# A minibinder against prefoldin subunit 3

Target, prefoldin subunit 3 from Panagrolaimidae (possibly one domain of it): MTEAESPISYKGNDSALDPVAYSYLKLDRPGQSQETLDVFQRMQKKGVPTAETIADVDGYLKESKLTIEEAQKKVEEDFRKYKIVEANLTSQREKLRETEPDFLRGRELLTKLQEALGNPDYEWPMEVRYPLADQVFSTAYLDKTDTIYILLGCQTMAEVTVDEADKIFSKNLVDINKLKNDLTEEINFVKDQITTSEVNMAHLFNYNVNLKKTAAGIGDKK

Starting binder, 66 residues: MSRRRDSDDDLTDEEYLERFLGADPDAQDFLDRIDPQSVLYVGNVRYDDGPKPPDEPTPLNDLEFV

Folding the sequences together gives this model.
């Protein structure tokens, strides 16, 4: 059940100094002491395996019925898969970081429209400047309206009220911030699996070196 | 000659991620949905002395409020 009914404000009345960032979830601050089980569950749902430390290589090979060469290949493949996942999650987080300012800017514009609409003394139309080309601006006039268009994709636009658009943008900003935090947790999880895989590759390498020494009869008897 | 049924080695990183580790559909679906929504449009802009723009709405983000 969600407890996110707490003070998620879609109206950034405290957006003055630290832009509307404070109107986000208070979870924007990491303070999460780690819901490690939740991250494990999310990663399992995505099909990302957990790497287990191989402390006893002989036992590992016997239980898995793998040769040393098969075990090395498997761990190296898992390592490469983890690196691919890390890159994908990092890319998604970066896209969210690049998109967030656009929503912040849009909410600033919506606030200006709301202020004009709520002011009975405001004289419409609203005068704005429109760039026509390099360094060339034209005067344009925005007639009084309480509706705006949002592009839904596939060349489809929805007409919504300014208040509805503000709620949509505020909701998206909350969701962006939550998803950024979730991705950070997942990236950290994957980095831990990468580290475990590196340790395992070192263990298997050392084991194989010793195995080859013994098989070649290179006993170091002085 | 080895069997080509083991085509995992031929996959791009994106194909590999999608086939074997799963993409995060919630994150990607969200990104695809909100990306076009980041630009607001208005349909009632008049220019001082030019022809009326086409029926297409004007991106609000391109305007400067005075």
């Amino acid at each position: 059940m969600t407890e996110a009914e707490s003070p998620i404000s879609y109206k950034g009345n405290d957006s003055a100094l630290d832009p509307v960032a404070y109107s986000y979830l208070k979870l924007d601050r990491p303070g999460q002491s780690q819901e490690t089980l939740d991250v494990f569950q999310r990663m399992q749902k995505k099909g990302v395996p957990t790497a287990e430390t191989i402390a006893d290589v002989d036992g590992y090979l016997k239980e898995s019925k793998l040769t040393i060469e098969e075990a090395q290949k498997k761990v190296e493949e898992d390592f490469r898969k983890y690196k691919i996942v890390e890159a994908n999650l990092t890319s998604q987080r970066e896209k969210l970081r690049e998109t967030e300012p656009d929503f912040l800017r849009g909410r600033e514009l919506l606030t200006k429209l709301q202020e004009a609409l709520g002011n009975p003394d405001y004289e419409w139309p609203m005068e704005v400047r429109y760039p026509l080309a390099d360094q060339v601006f034209s005067t344009a006039y925005l007639d009084k309206t309480d509706t705006i268009y949002i592009l839904l994709g596939c060349q489809t636009m929805a007409e919504v009220t300014v208040d509805e658009a503000d709620k949509i943008f505020s909701k998206n900003l909350v969701d962006i911030n939550k998803l950024k935090n979730d991705l950070t947790e997942e990236i950290n999880f994957v980095k831990d699996q990468i580290t475990t895989s590196e340790v395992n590759m070192a263990h298997l390498f050392n084991y194989n070196v010793n195995l080859k020494k013994t098989a070649a009869g290179i006993g170091d008897k002085k | 000659m080895s069997r080509r049924r083991d085509s995992d080695d031929d996959l791009t990183d994106e194909e590999y991620l999608e086939r074997f580790l799963g993409a995060d559909p919630d994150a990607q679906d969200f990104l695809d949905r909100i990306d076009p929504q980041s630009v607001l449009y208005v349909g009632n802009v008049r220019y001082d002395d030019g022809p009326k723009p086409p029926d297409e709405p004007t991106p609000l983000n391109d305007l400067e409020f005075v």

The site spans the target's helices and strands. The binder's first helix lies against target Lys81, Ile84 and Val85, and its second against target Leu96, Phe103, Ile176 and Leu179. A long binder loop then follows the strands, pairing with the backbone of target Tyr149, Tyr141 and Arg129.

All structures and binding outcomes here are computed predictions, and none has been measured experimentally. Each variant carries replacements in the binder and is compared with the parent, the best design up to that point.

## The two helices and the adjoining loop

Asp8→Met with Arg19→Trp comes out level with the parent in the prediction. Neither position, one in the N-terminal loop and one in the first helix, holds a steady contact with the target before or after. The added hydrophobic bulk finds no partner in this pose, and the starting design remains the parent.

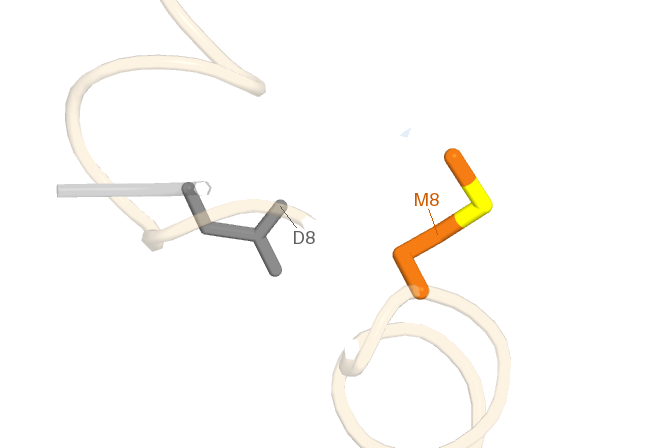
Asp8→Met, with no target residue near enough to draw; in the close-ups, old side chains are gray, new ones orange and target residues blue. In every panel, a dashed line is a polar contact in that particular model; only those that persist from model to model count as bonds in the text.

The prediction is also about even for Gln37→Asp with Val39→Leu. At the end of the second helix, Gln37 rests on target Ile150 and hydrogen-bonds to target Asn172, whereas the shorter Asp touches target Leu151 instead. Leu39 reaches target Asp102 and pairs with the backbone of target Leu151, which Val only grazes. The gains and losses may cancel.

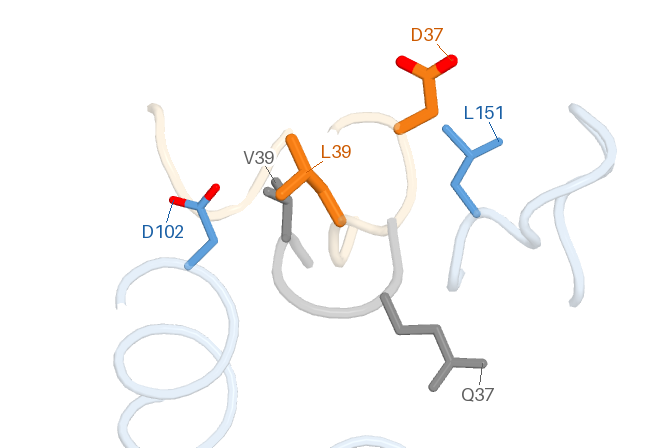
Gln37→Asp and Val39→Leu beside target Asp102 and Leu151.

A variant combining Tyr16→Phe, Leu31→Ala and Arg46→Lys comes out behind in the prediction. The model cannot place it reliably, so only the old contacts offer clues. Tyr16 lies on target Lys81 and Ile84, Leu31 fills the space by target Gln92, Lys95 and Leu96, and Arg46 forms a salt bridge with target Asp143. Shrinking Leu31 plausibly leaves a gap, but the effects cannot be separated.

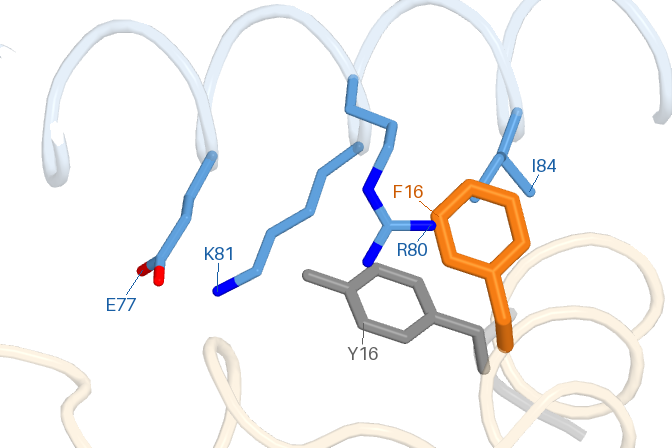
Tyr16→Phe laid onto the parent's pose, near target Arg80, Lys81 and Ile84.

Together, Leu17→Val, Ala27→Ile and Asn44→Val make little predicted difference. Val17 keeps only a faint touch on target Ile84, where Leu reaches both it and Asn88. In the second helix, Ile27 fills out against target Gln92 and Leu183, while loop residue Val44 loses the backbone hydrogen bond that Asn makes with target Asp143. Better packing at one place may offset losses at the others.

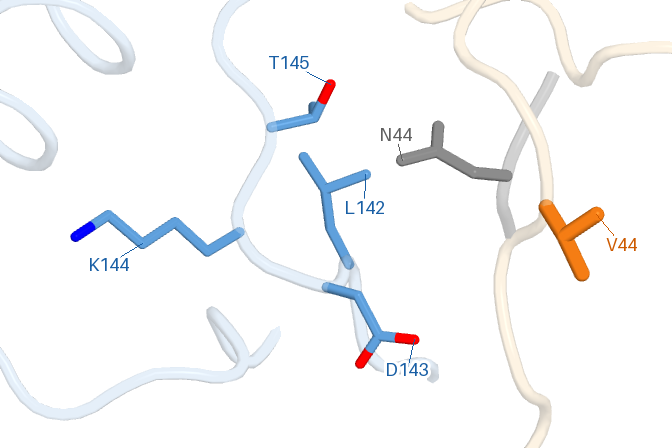
Asn44→Val beside target Leu142, Asp143 and Thr145.

## The loop along the strands and its helical neighbours

Tyr41→Leu with Val42→Ile finishes level in the prediction. In the parent, Tyr41 pairs with the backbone of target Tyr149 and Val42 lies against target Leu142 and Ile148. In the variant, Ile42 takes over the pairing, and Leu41 enters the hydrophobic pocket of target Leu110, Ile148 and Phe169 that binder Leu40 occupies in the parent. The loop appears to slip by one residue while meeting the same needs.

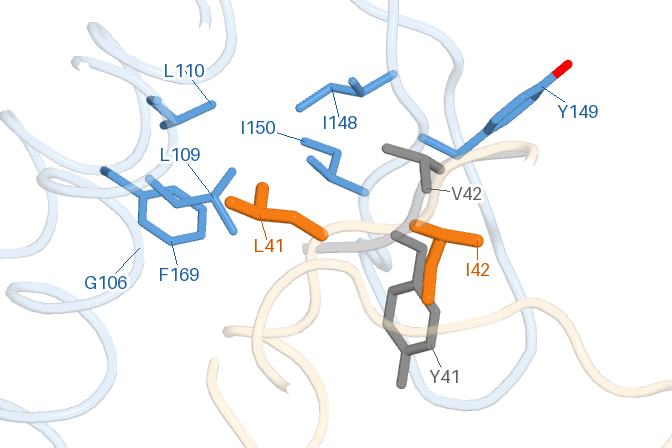
Tyr41→Leu and Val42→Ile among target Leu110, Ile148, Tyr149 and Phe169.

No clear predicted change follows from Asp24→Ser, Ile34→Val and Tyr47→Met. Ser24, between the helices, gives up a salt bridge to target Lys46 but also removes a negative charge near target Glu186. Val34 stays on target Phe103, trading target Ile176 for Asn172. Met47 covers target Tyr130 and Ala140 as Tyr does, suggesting that this patch needs nonpolar bulk more than a ring.

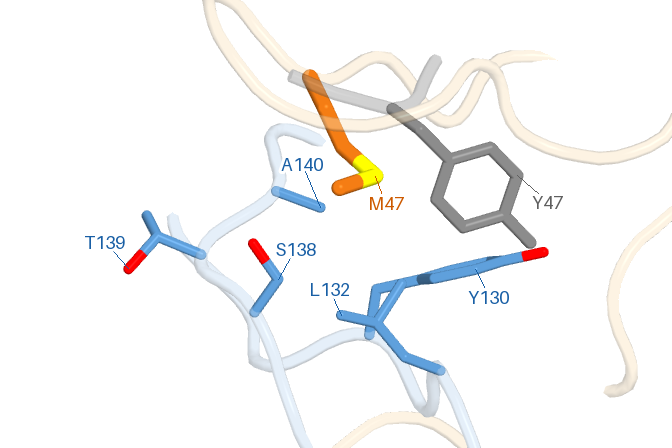
Tyr47→Met against target Tyr130 and Ala140.

With Phe30→Gln, Leu31→Phe and Ile34→Asn, the variant falls behind the parent in the prediction, and no dependable pose emerges. These residues form the second helix's hydrophobic face, covering target Leu96, Phe103, Ile176 and Leu179. Polar amides are probably poor substitutes on that surface, and Phe may crowd position 31, though no single replacement can be blamed.

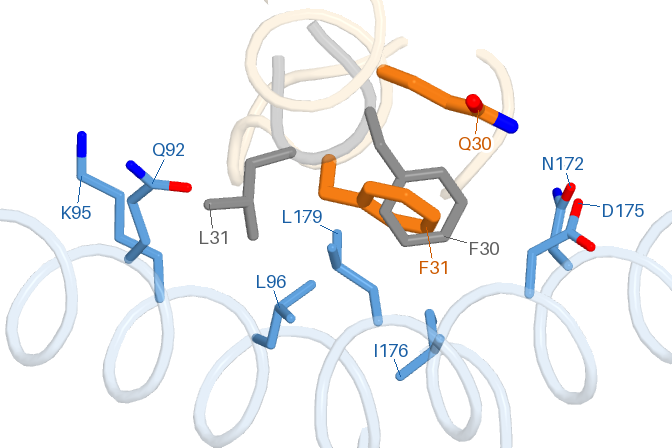
Leu31→Phe and Phe30→Gln near target Lys95, Leu96, Ile176 and Leu179.

Ser38→Ala, Leu63→Ile and Glu64→Asn leave the prediction roughly where it is. Ala38 still touches target Phe103, and in the C-terminal tail Ile63 still rests on target Val128, adding a backbone hydrogen bond to target Arg105. Asn64 loses the salt bridge to target Arg129 but keeps the backbone pairing with it, so the charge seems dispensable.

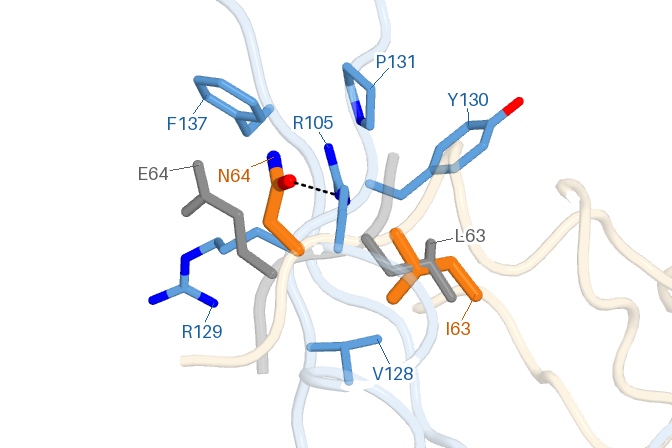
Glu64→Asn and Leu63→Ile beside target Arg105, Val128 and Arg129.

Phe20→Trp with Glu64→Leu is another predicted tie. Phe20, in the first helix, only brushes target Gly47, whereas Trp spreads over target Pro49, Lys81, Tyr82 and Val85. Leu64 keeps the backbone pairing and exchanges the salt bridge for packing against target Arg129 and Phe137. The contacts do not explain why the extra burial brings no gain.

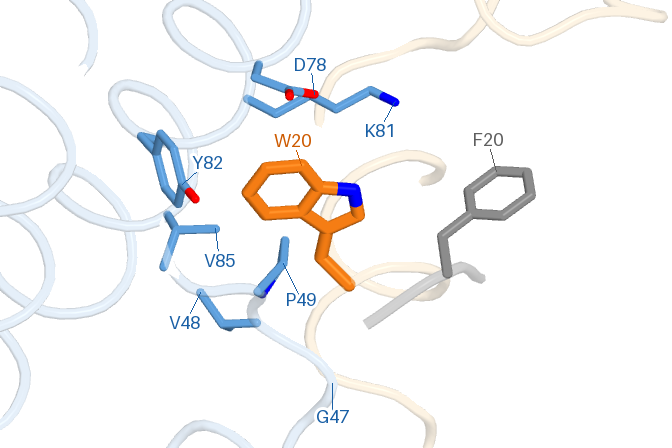
Phe20→Trp among target Pro49, Lys81, Tyr82 and Val85.

## The second helix and the strand edge

The variant with Ala27→Arg and Tyr47→Phe comes out far ahead in the prediction and becomes the parent. Ala27 scarcely reaches the target. Arg lays its long aliphatic stem on target Leu179 and forms a salt bridge with target Glu186, despite the like charge of target Lys46 nearby. Phe47 keeps the contacts of Tyr with target Tyr130 and Ala140.

The salt bridge is the likelier source of the gain, since the earlier variant with Ile27 adds packing there and only ties. Both replacements arrive together, however, so a contribution from Phe47 remains possible.

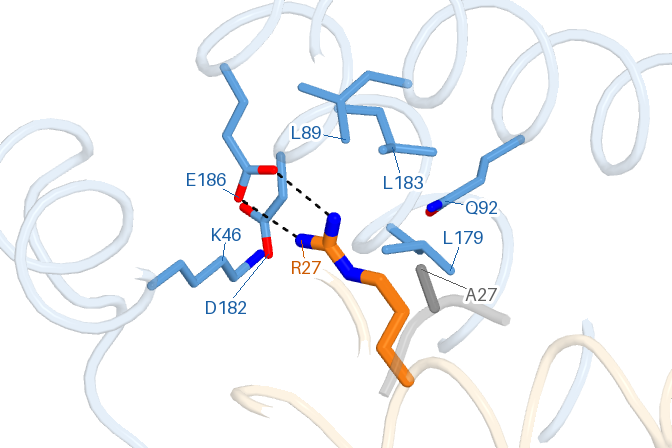
Ala27→Arg near target Lys46, Leu179 and Glu186.

Against this new parent, Asp35→Glu, Asn44→Phe and Asp62→Gly come out level in the prediction. Position 35 stays at the fringe, near target Thr99. Phe44 loses the backbone bond to target Asp143 and the contact with Thr145, while Gly62 gives up a contact with target Tyr130. These loop contacts seem to matter little, in keeping with the earlier Val44 variant.

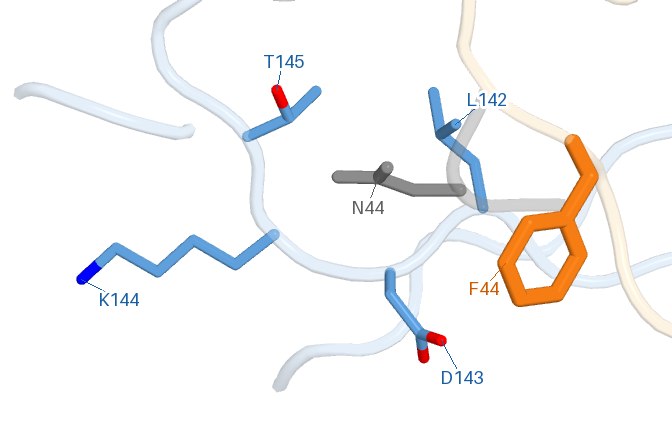
Asn44→Phe beside target Leu142, Asp143 and Thr145.

Ala23→Tyr with Arg33→Met ends up behind in the prediction. The small Ala23 sits snugly against target Lys46, which Tyr hardly touches. In the second helix, Arg33 hydrogen-bonds to the backbone of target Leu25 and Lys26, something the nonpolar Met side chain cannot do. The first helix also loses contacts with target Gly47, Lys81 and Ile84, as if displaced.

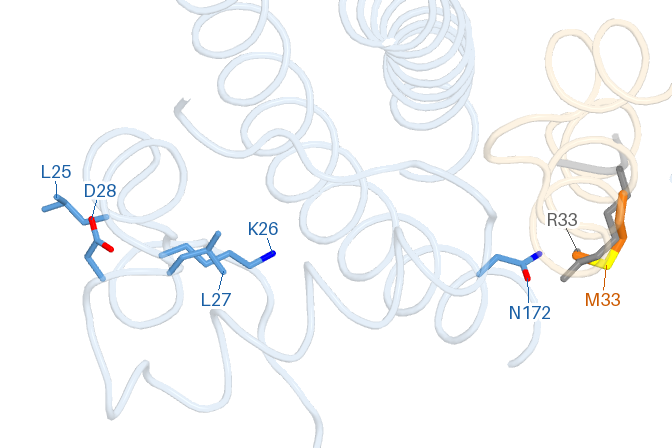
Arg33→Met near target Leu25, Lys26 and Asn172.

Pairing Ala23→Phe with Asp35→Trp likewise puts the variant behind in the prediction. Trp35 gains packing on target Thr99, but Phe23 largely loses touch with target Lys46, and the first helix again sheds contacts, including the salt bridge from binder Asp13 to target Arg80. The repeated pattern suggests that an aromatic ring is too large for position 23, although neither variant tests it alone.

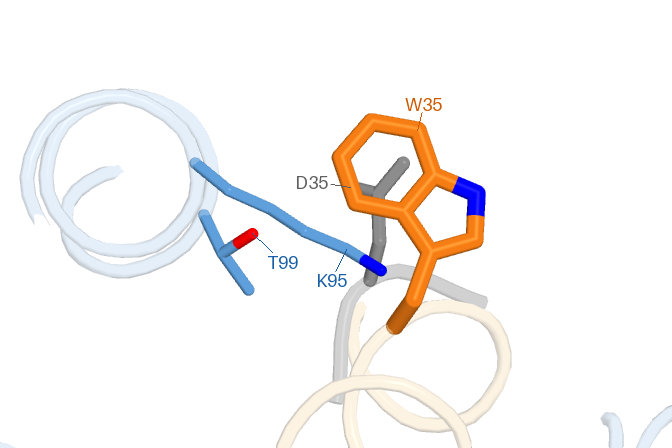
Asp35→Trp beside target Lys95 and Thr99.

Arg27→Tyr with Gln37→Ile comes out behind the parent in the prediction. Tyr27 lies on target Leu179 and Leu183 and hydrogen-bonds to target Gln92, and Ile37 extends its packing from target Ile150 to Tyr24 and Phe103. Yet the salt bridge to target Glu186 is gone, as is the one between binder Asp24 and target Lys46. Added packing apparently cannot make up for these charge pairs, which supports a role for Arg27 without isolating it.

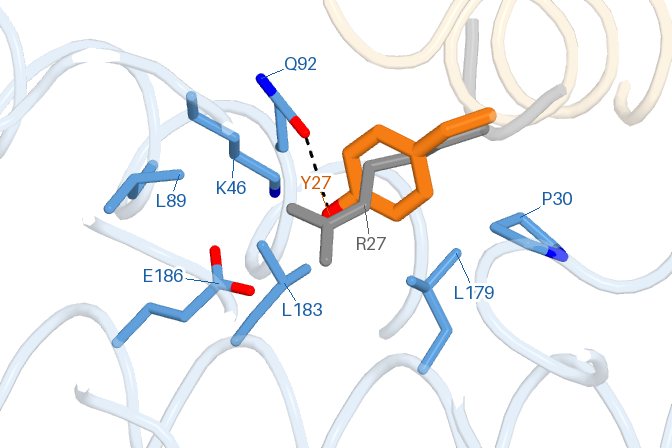
Arg27→Tyr among target Gln92, Leu179, Leu183 and Glu186.

## The loops and the rim of the site

Asp10→Gly with Arg46→Asp holds level in the prediction. Position 10 has no lasting target contact either way. Binder Asp46 turns the salt bridge with target Asp143 into a meeting of like charges, yet keeps its backbone pairing with target Tyr141. The main chain appears to matter more here than the charge.

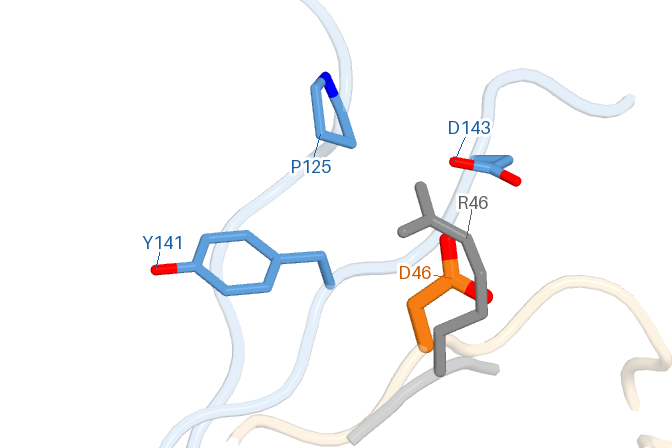
Arg46→Asp beside target Tyr141 and Asp143.

The predicted standing is also about unchanged for Asp29→Leu with Arg46→Lys. Asp29 only skims target Lys26, and Leu makes no steady contact. Binder Lys46 preserves both the backbone pairing with target Tyr141 and the salt bridge to target Asp143. This suggests that the earlier setback involving Arg46→Lys owes more to Tyr16→Phe or Leu31→Ala.

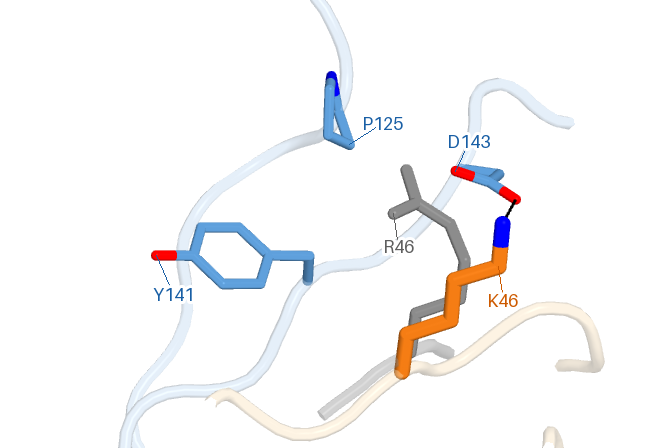
Arg46→Lys beside target Tyr141 and Asp143.

Leu21→Gln with Asp35→Glu draws even with the parent in the prediction. Gln21, in the first helix, settles on target Asn88, which Leu barely reaches. Glu35, like Asp, stays at the margin of target Lys95 and Thr99. Both positions seem peripheral enough to accept these polar side chains.

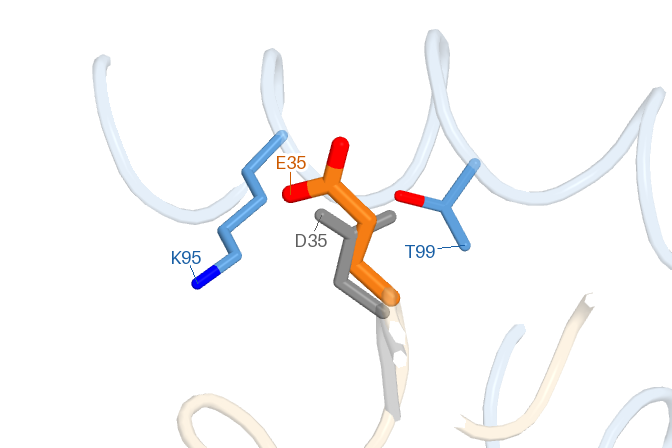
Asp35→Glu near target Lys95 and Thr99.

Asp8→Met, Pro51→Ile and Asn61→Gln together come out ahead in the prediction, and all three are kept. Met8 nestles against target Pro49, Asp78, Lys81 and Tyr82, where Asp has no steady contact. Around it, binder Asp9 and Asp13 gain salt bridges to target Lys74 and Lys81. The longer Gln61 rests on target Leu109, which Asn only grazes, while position 51 stays clear of the target.

Docking of the N-terminal loop may explain the gain. The same Met8 finds no partner in the first variant, however, so its effect seems to depend on the surrounding sequence.

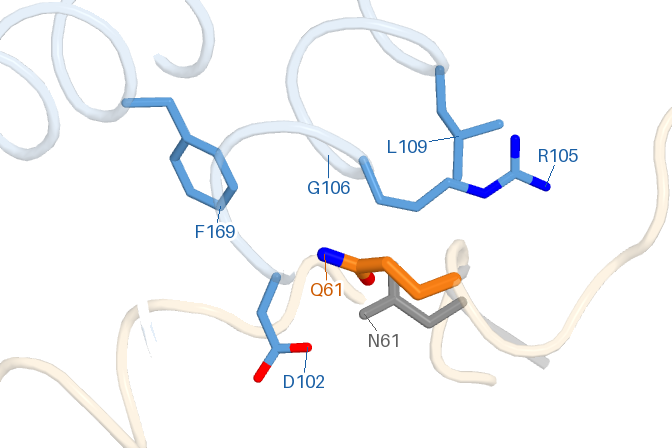
Asn61→Gln near target Arg105 and Leu109.

## The complete interface

The best design overall carries Asp8→Met, Ala27→Arg, Tyr47→Phe, Pro51→Ile and Asn61→Gln. It comes out far ahead of the starting binder in the prediction, with a confidently modelled interface.

Final binder: MSRRRDSMDDLTDEEYLERFLGADPDRQDFLDRIDPQSVLYVGNVRFDDGIKPPDEPTPLQDLEFV

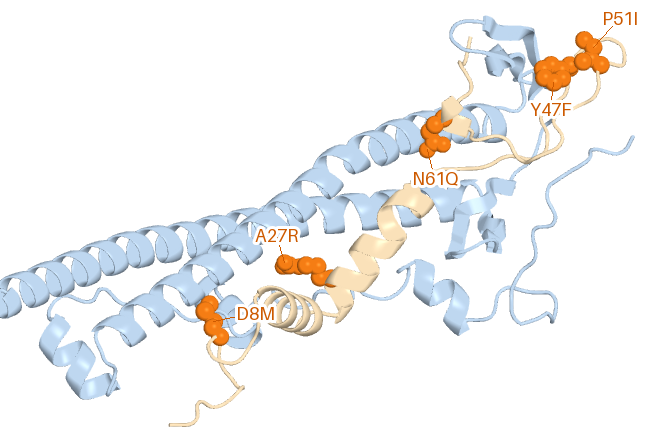
The whole final complex, with the target pale blue, the binder pale orange and side chains that differ from the start as orange spheres.

## What the target wants

The predictions favor a second helix with a hydrophobic face, Phe30, Leu31 and Ile34, over target Leu96, Phe103, Ile176 and Leu179. Beside it, they favor a long, positively charged side chain at 27 that reaches target Glu186. Toward the N-terminus, the best model has Met8, Tyr16 and Phe20 covering the surface around target Lys81, Tyr82 and Val85, acidic residues at 9 and 13 meeting target Lys74, Arg80 and Lys81, and a small residue at 23.

Along the strands, the predictions favor backbone pairing with target Tyr149, Tyr141 and Arg129, while tolerating varied side chains at binder positions 44, 46 and 64. Nonpolar side chains fit the remaining patches: Leu40 in the pocket by target Phe169, Phe47 on target Tyr130, and Leu63 and Phe65 around target Val128.

The changes to avoid, each seen only alongside others, are aromatic rings at 23, giving up Arg27, and making the second helix's hydrophobic face smaller or more polar. Extra contacts alone do not reliably improve predicted binding.